# Designing a minibinder against integration host factor subunit beta

The target was integration host factor subunit beta from Amoebophilaceae.

Target sequence: MTKSEVILAIARKTGIDKEDVKNTIDELFRVIQDAVIDDHRVHFSGFGSFSKKKRAKKIGRNISTNTAIVVEEHYIPFFKHSKFFAAKIKAAGAT

Starting minibinder sequence: SFSNLSEEEQEFLEDLAEVMGEAEEKLLKKARADGDEEKIKRIKKSFAAVFEFLADAEVNDPAILASFKSAALNNDDDDDDQ

Predicted structure:
Amino acid sequence: MTKSEVILAIARKTGIDKEDVKNTIDELFRVIQDAVIDDHRVHFSGFGSFSKKKRAKKIGRNISTNTAIVVEEHYIPFFKHSKFFAAKIKAAGAT
Amino acid sequence: SFSNLSEEEQEFLEDLAEVMGEAEEKLLKKARADGDEEKIKRIKKSFAAVFEFLADAEVNDPAILASFKSAALNNDDDDDDQ
């Protein structure tokens, strides 16, 4: 289910204006993203947590030019699922 | 729909309410600065409705919440947390 599909489903079920639902969802995601950028963990019990994860410096190769490049250490966005959520997915996969 | 929540489900709702409360306050602060009383009412109504929808999805359809992982971070799930 996409973000747009979630917004439409909420608007349909609640009768709330689709634009208002979109603004609500967008700001929720912005709060999560801003907290993660600011090195905070956003945790949802039973589901998982949003954080950033540090990637170590490494030497890569540009295949197009066949040259060595240095990939400096940097951060990536990261989601860690809870054990409870992982169990739900495993059970659903059995069907 | 909320009548027999597990401990994890109750804690999820508390965590969700905290994050959504912060998001709501940010939009309300802007609407108050603009003096837009109708926008304030619309924001409050929308946040309440969205919270109830997401709470119901946690209980009844957790696949909806899985969609927030991608939309919130726009990430690939590359590694497990070490």

All structures here are models, and every verdict on binding is a prediction computed from them, not a measurement.

## The helices and the loop beyond them

The first candidate, Glu11Lys + Phe53Lys, ranked level with the starting design, which remained the incumbent. Lys11 touched target Ser45 without the glutamate's hydrogen bond. Phe53 had rested against target Ile10 and Lys13, whereas Lys53 met only Lys13, a like charge, and binder Asp56 lost its salt bridge to that residue. These apparent losses carried no clear predicted cost.

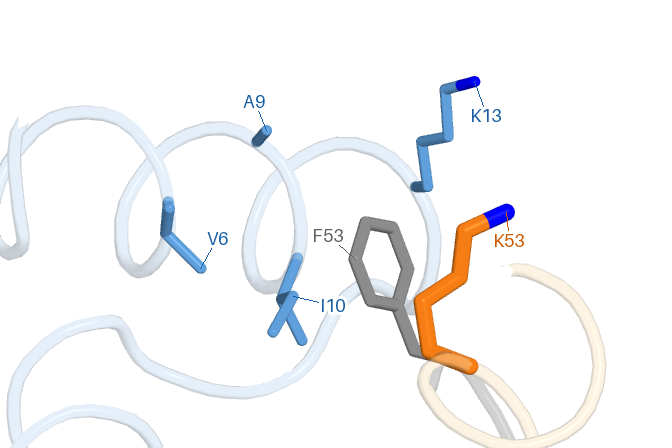
Phe53Lys near target Ile10 and Lys13, with the old side chain gray, the new one orange and target residues blue. Each close-up shows one of several predicted models, with close polar atoms joined by dashes; the discussion ignores those that don't recur across predictions.

Leu65Gln + Lys69Pro came out ahead in the prediction and became the incumbent. Leu65, in the third helix, had touched target Phe47, and Lys69, in the following loop, target Phe79. Neither replacement kept a steady contact, and the binder settled differently. Proline restricts the backbone and may have favored this arrangement, but the contacts did not explain the gain.

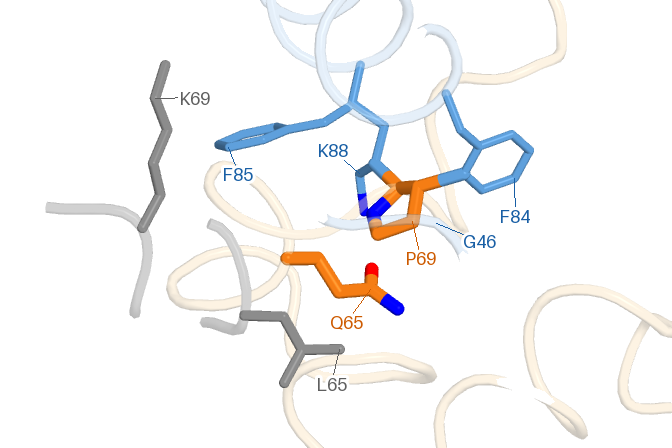
Leu65Gln + Lys69Pro near target Phe84, Phe85 and Lys88, with the old binder overlaid on the new pose.

The calculation was indifferent to Asp56Arg + Phe68Ala + Asn75Gln. Arg56 gave up the aspartate's salt bridge to target Lys13, while loop positions 68 and 75 had no steady partner before or after. Although the binder moved, that bridge appeared dispensable.

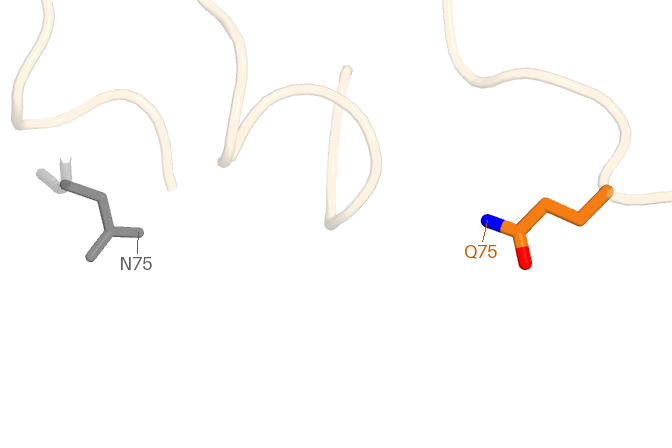
Asn75Gln, with the old binder overlaid on the new pose and no target residue near enough to draw.

Leu27Met + Phe47Tyr + Asn75Asp was also predicted to be neutral. In an altered pose, Met27 reached target Asn23 as well as Glu27, Tyr47 stayed against target Thr24, and Asp75 gained a salt bridge to target Lys83. Binder Lys26 left target Val31, perhaps offsetting the additions.

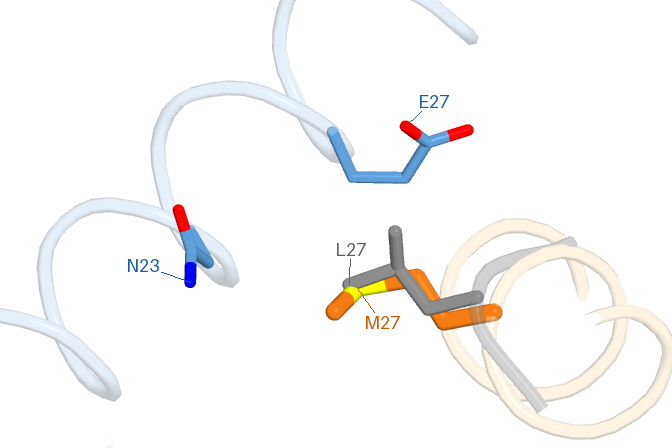
Leu27Met beside target Asn23 and Glu27.

## The target's aromatic surface

Phe12Trp + Ala66Tyr + Pro69Trp ranked worse. Trp12, in the first helix, kept target Phe44 and Ser45 but lost Phe47, which Tyr66 grazed. Trp69 lay among target Leu28, Phe29, Ile32, Phe44, Phe47 and Phe50, where proline had made no steady contact. Such greasy surroundings suit tryptophan, but the binder was repositioned, and the added bulk may have disturbed a better fit.

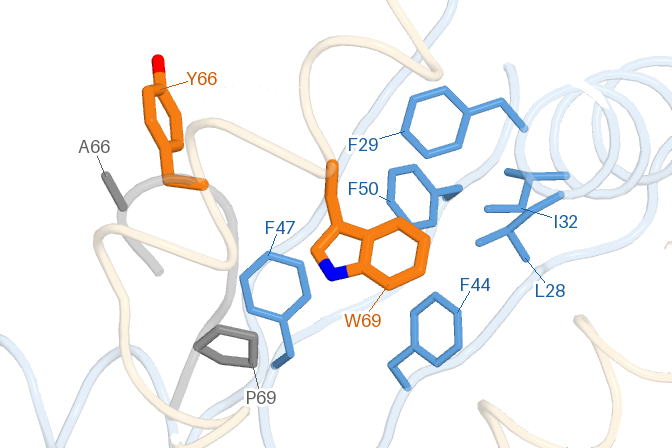
Ala66Tyr + Pro69Trp near target Phe29, Phe44, Phe47 and Phe50, with the old binder overlaid on the new pose.

Asp15Asn + Ser67Glu + Leu73Val left the ranking essentially unchanged. Like the aspartate, Asn15 touched target His43 and Phe44 and hydrogen-bonded to the Ser45 backbone, suggesting that the charge was unnecessary. In the loop, Glu67 newly reached target Met1 and position 73 remained unengaged. As the binder moved, its Phe12 lost target Phe47 and its Met20 lost target Leu28.

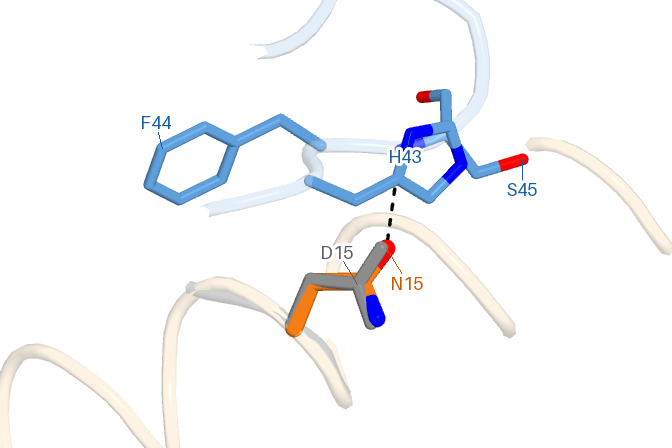
Asp15Asn beside target His43, Phe44 and Ser45.

## Around target Phe84, Thr24 and Lys88

Glu8Ile + Glu11Ala + Val50Thr was favored by the calculation and replaced the incumbent. Ile8 dropped the glutamate's hydrogen bond to target Gly46 but stayed against Phe84, a natural partner for a hydrophobic side chain. Ala11 gave up a hydrogen bond to target Ser45, and binder Asp15 gained one. Thr50, in the second helix, touched target Ile10 in addition to Thr24, while the adjusted pose brought binder Phe68 against target Phe84. No single edit could be credited.

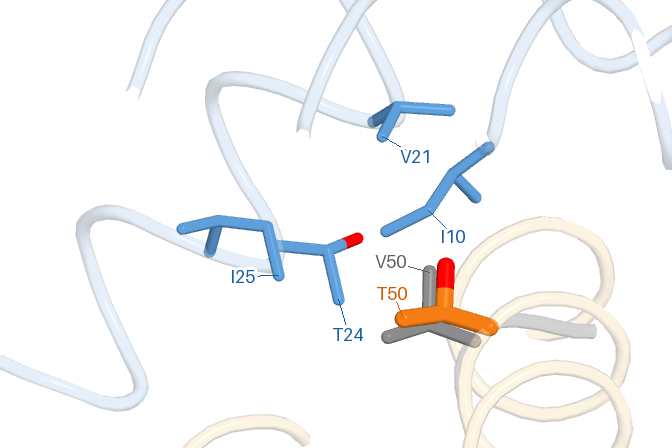
Val50Thr among target Ile10, Val21, Thr24 and Ile25.

Ile8Glu + Thr50Val + Ile64Ala came out behind in the prediction. Glu8 still met target Phe84, but Val50 lost target Ile10 and binder Asp15 lost its added bond to Ser45. In the third helix, Ala64 only brushed target Lys88, against which isoleucine had rested. The result fitted a benefit from Ile8 or Thr50, although shortening residue 64 could also have been responsible.

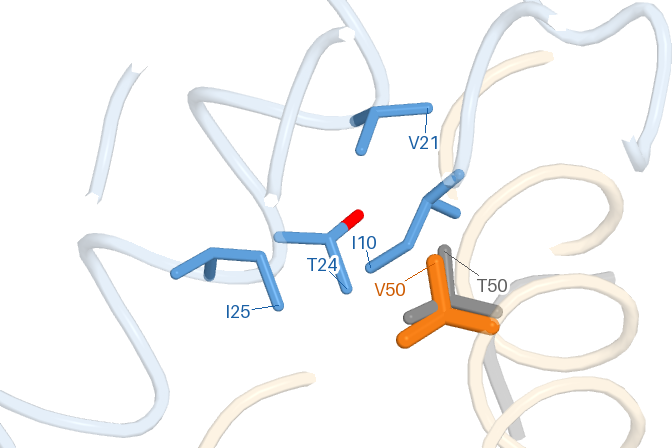
Thr50Val among target Ile10, Val21, Thr24 and Ile25.

Ile64Met + Ala72Val was predicted to be deleterious. Met64 left target Lys88 for Met1 and Val6. Loop position 72, previously unengaged, now met target Phe29, Ile32 and Phe50 and made a backbone hydrogen bond to Gln33. The rearrangement separated binder Asp61 from target Lys88 and binder Phe68 from target Phe84, contacts that may have been worth more.

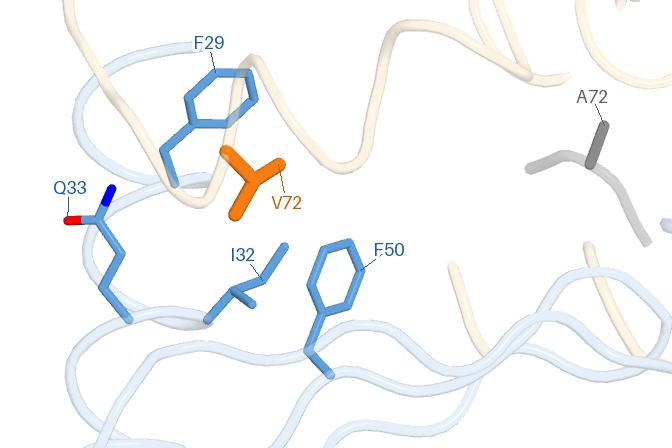
Ala72Val near target Phe29, Ile32, Gln33 and Phe50, with the old binder overlaid on the new pose.

## The binder's helical face

Phe12Leu + Phe53Gly ranked far worse, and the model could not place the binder reliably. The edits removed the rings that had covered target Phe44, Ser45 and Phe47 at one site and Ile10 and Lys13 at the other. Glycine offers no side chain and tends to destabilize helices, so the second helix itself may have suffered.

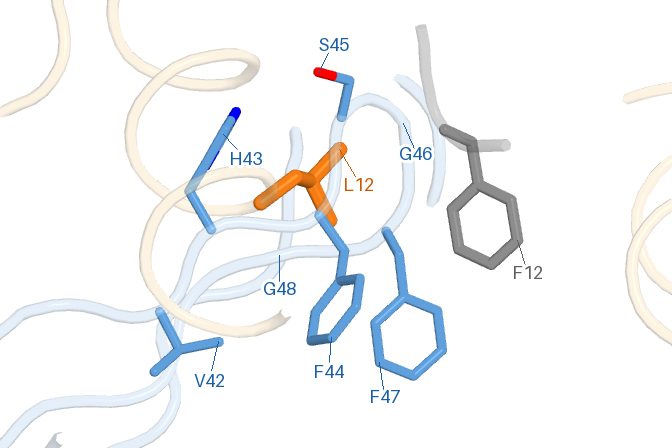
Phe12Leu near target Phe44, Ser45 and Phe47, with the variant overlaid on the earlier pose.

Lys41Arg + Ala63Lys made no real difference to the prediction. Position 41 had no steady target contact with either side chain, and Lys63 merely skimmed target Ala92. Both positions seemed peripheral.

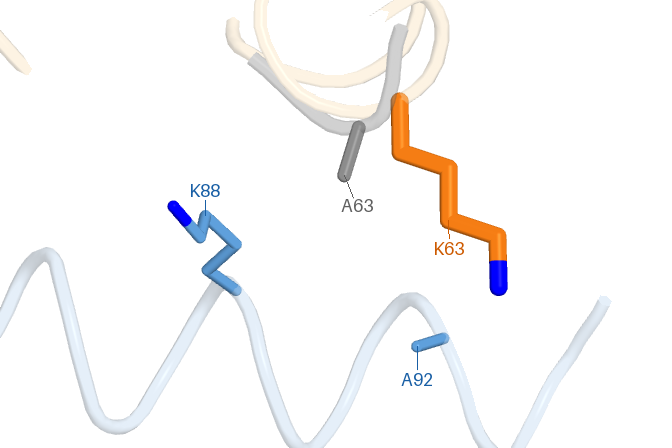
Ala63Lys near target Lys88 and Ala92.

Ala11Gln + Phe53Tyr tied with the incumbent in the ranking. Gln11 made fuller contact with target Ser45, but binder Asp15 lost a hydrogen bond there. Tyr53 kept the ring against target Ile10 and Lys13 and also reached Thr14, so the site seemed to have room for a hydroxyl.

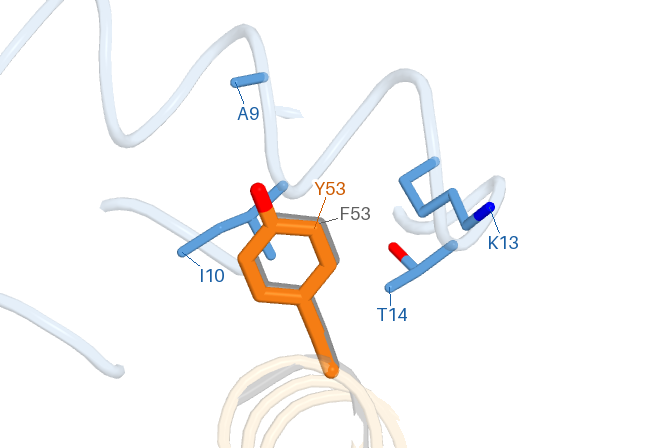
Phe53Tyr beside target Ile10, Lys13 and Thr14.

The calculation neither favored nor disfavored Phe12Leu + Lys26His + Phe53Tyr. Leu12 held target Phe44 and Ser45 but not Phe47, and Tyr53 again added Thr14. His26 traded contact with target Val31 and a salt bridge to Asp34 for a hydrogen bond to Glu27. Since leucine was tolerated here, Gly53 became the likelier cause of the earlier collapse.

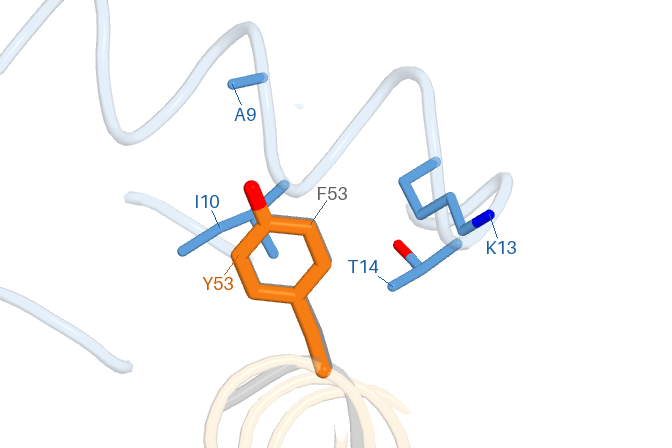
Phe53Tyr alongside target Ala9, Ile10, Lys13 and Thr14.

## The acidic tail and the helix contacts

Asp77Glu + Asp81Trp was neutral in the prediction. Asp77 had hydrogen-bonded to the backbone of target Gly46 and Lys83, while the longer glutamate instead formed a salt bridge with Lys83, plausibly an even exchange. Asp81 had just reached target Lys80, and Trp81 found no steady partner.

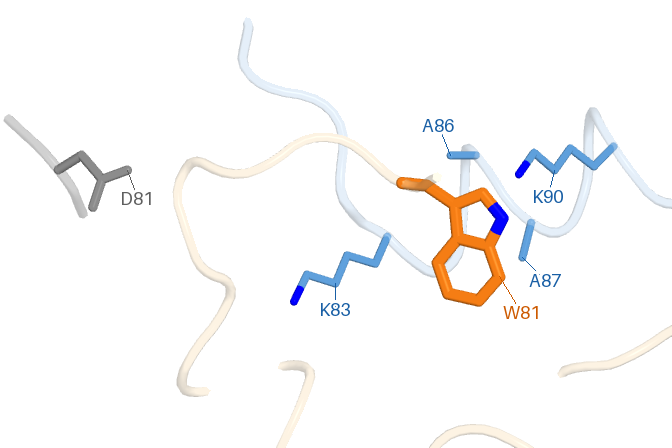
Asp81Trp near target Lys83, Ala86, Ala87 and Lys90, with the old binder overlaid on the new pose.

Met20Trp + Leu73Trp fell far behind in the prediction. The tryptophans kept their predecessors' partners, target Leu28 and Phe84 respectively. Binder Val19 lost target Leu28 as binder Ala23 gained it, and binder Thr50 reached target Val21. Crowding was possible, but these modest changes did not account for so large a drop.

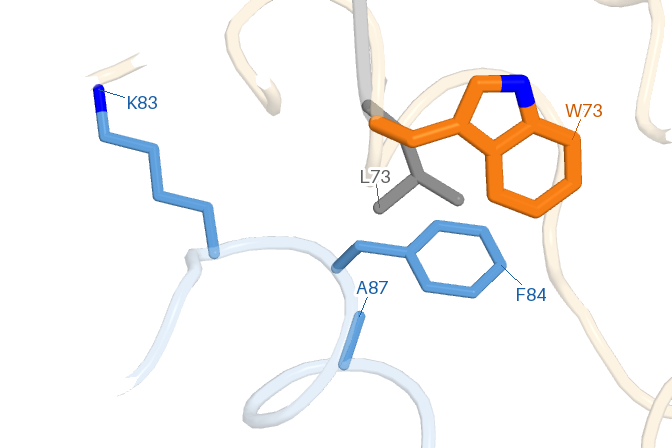
Leu73Trp beside target Lys83, Phe84 and Ala87.

Leu27Ala + Ser46Ala + Asp61Asn was strongly disfavored by the calculation and yielded no trustworthy complex. Leu27 had leaned on target Glu27, Ser46 had hydrogen-bonded to target Thr24 and the Asp20 backbone, and Asp61 had paired with target Lys88. The edits removed hydrophobic bulk, a hydroxyl and a charge together, and any of these losses could have mattered.

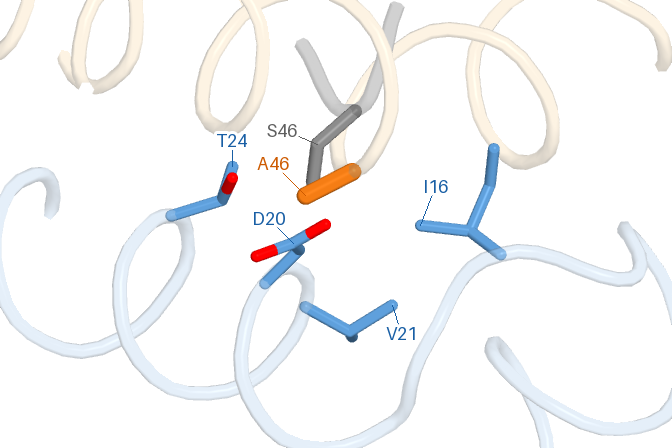
Ser46Ala near target Asp20 and Thr24, with the variant overlaid on the earlier pose.

Glu22Arg + Asp76Gly ranked about even with the incumbent. Arg22 had a more tenuous contact with target Val31 than the glutamate, and Gly76 abandoned a salt bridge to target Lys83. Neither interaction appeared essential.

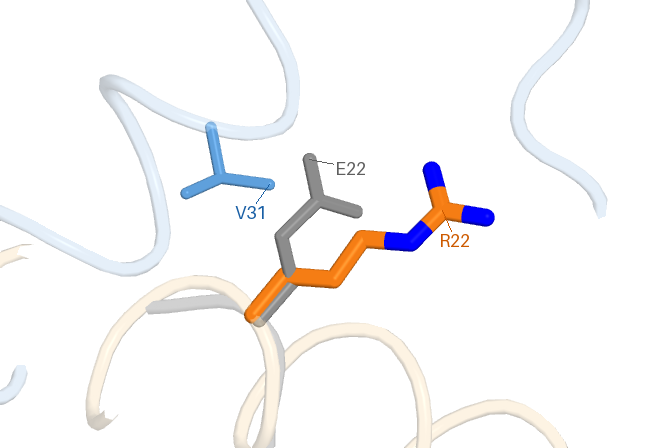
Glu22Arg beside target Val31.

Phe12Tyr + Phe47Leu was predicted to be severely deleterious, leaving the binder without a dependable placement. Phe12 had faced target Phe44, Ser45 and Phe47, where a hydroxyl might be awkward to bury. The binder's own Phe47 had touched target Thr24, and its ring may also have supported the fold. The two effects could not be separated.

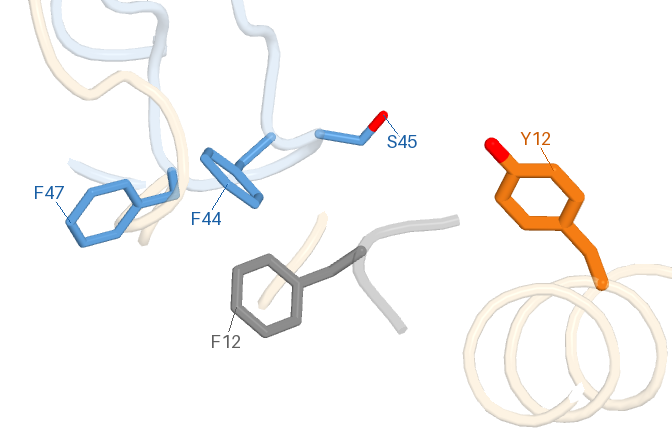
Phe12Tyr near target Phe44, Ser45 and Phe47, with the variant overlaid on the earlier pose.

## What the target wants from a binder

The best design carried Glu8Ile + Glu11Ala + Val50Thr + Leu65Gln + Lys69Pro. It ranked far better than the start, with a confidently predicted interface.

Final sequence: SFSNLSEIEQAFLEDLAEVMGEAEEKLLKKARADGDEEKIKRIKKSFAATFEFLADAEVNDPAIQASFPSAALNNDDDDDDQ

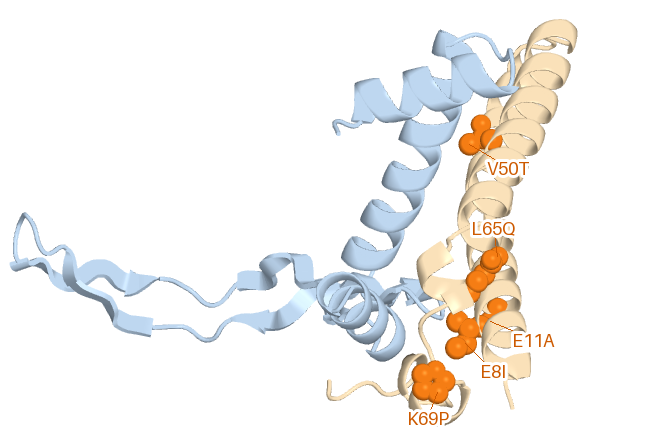
The final complex, with the target pale blue, the binder pale orange and side chains that differ from the start as orange spheres.

The predictions favored a hydrophobic first helix, with binder Phe12, Leu16, Val19 and Met20 covering target Leu28, Phe44 and Phe47, and an aspartate or asparagine at 15 bonding to target Ser45. On the second helix, they favored the small hydroxyl-bearing Ser46 and Thr50 near target Thr24, an aromatic ring at 47, and a substantial side chain at 53 beside target Lys13. Binder Leu5, Ile8, Phe68 and Leu73 gathered around target Phe84, while binder Asp61 and Ile64 held target Lys88 and Pro69 stayed off the target.

The changes to avoid, all tested only in combination, were glycine at 53, tryptophan at 20, 69 or 73, replacing Ile64, pairing Tyr12 with Leu47, and stripping Leu27, Ser46 and Asp61 together. Salt bridges to target Lys13, Asp34 and Lys83 appeared optional, and candidates that drew the binder's loop toward target Phe29 and Phe50 ranked worse despite their new contacts.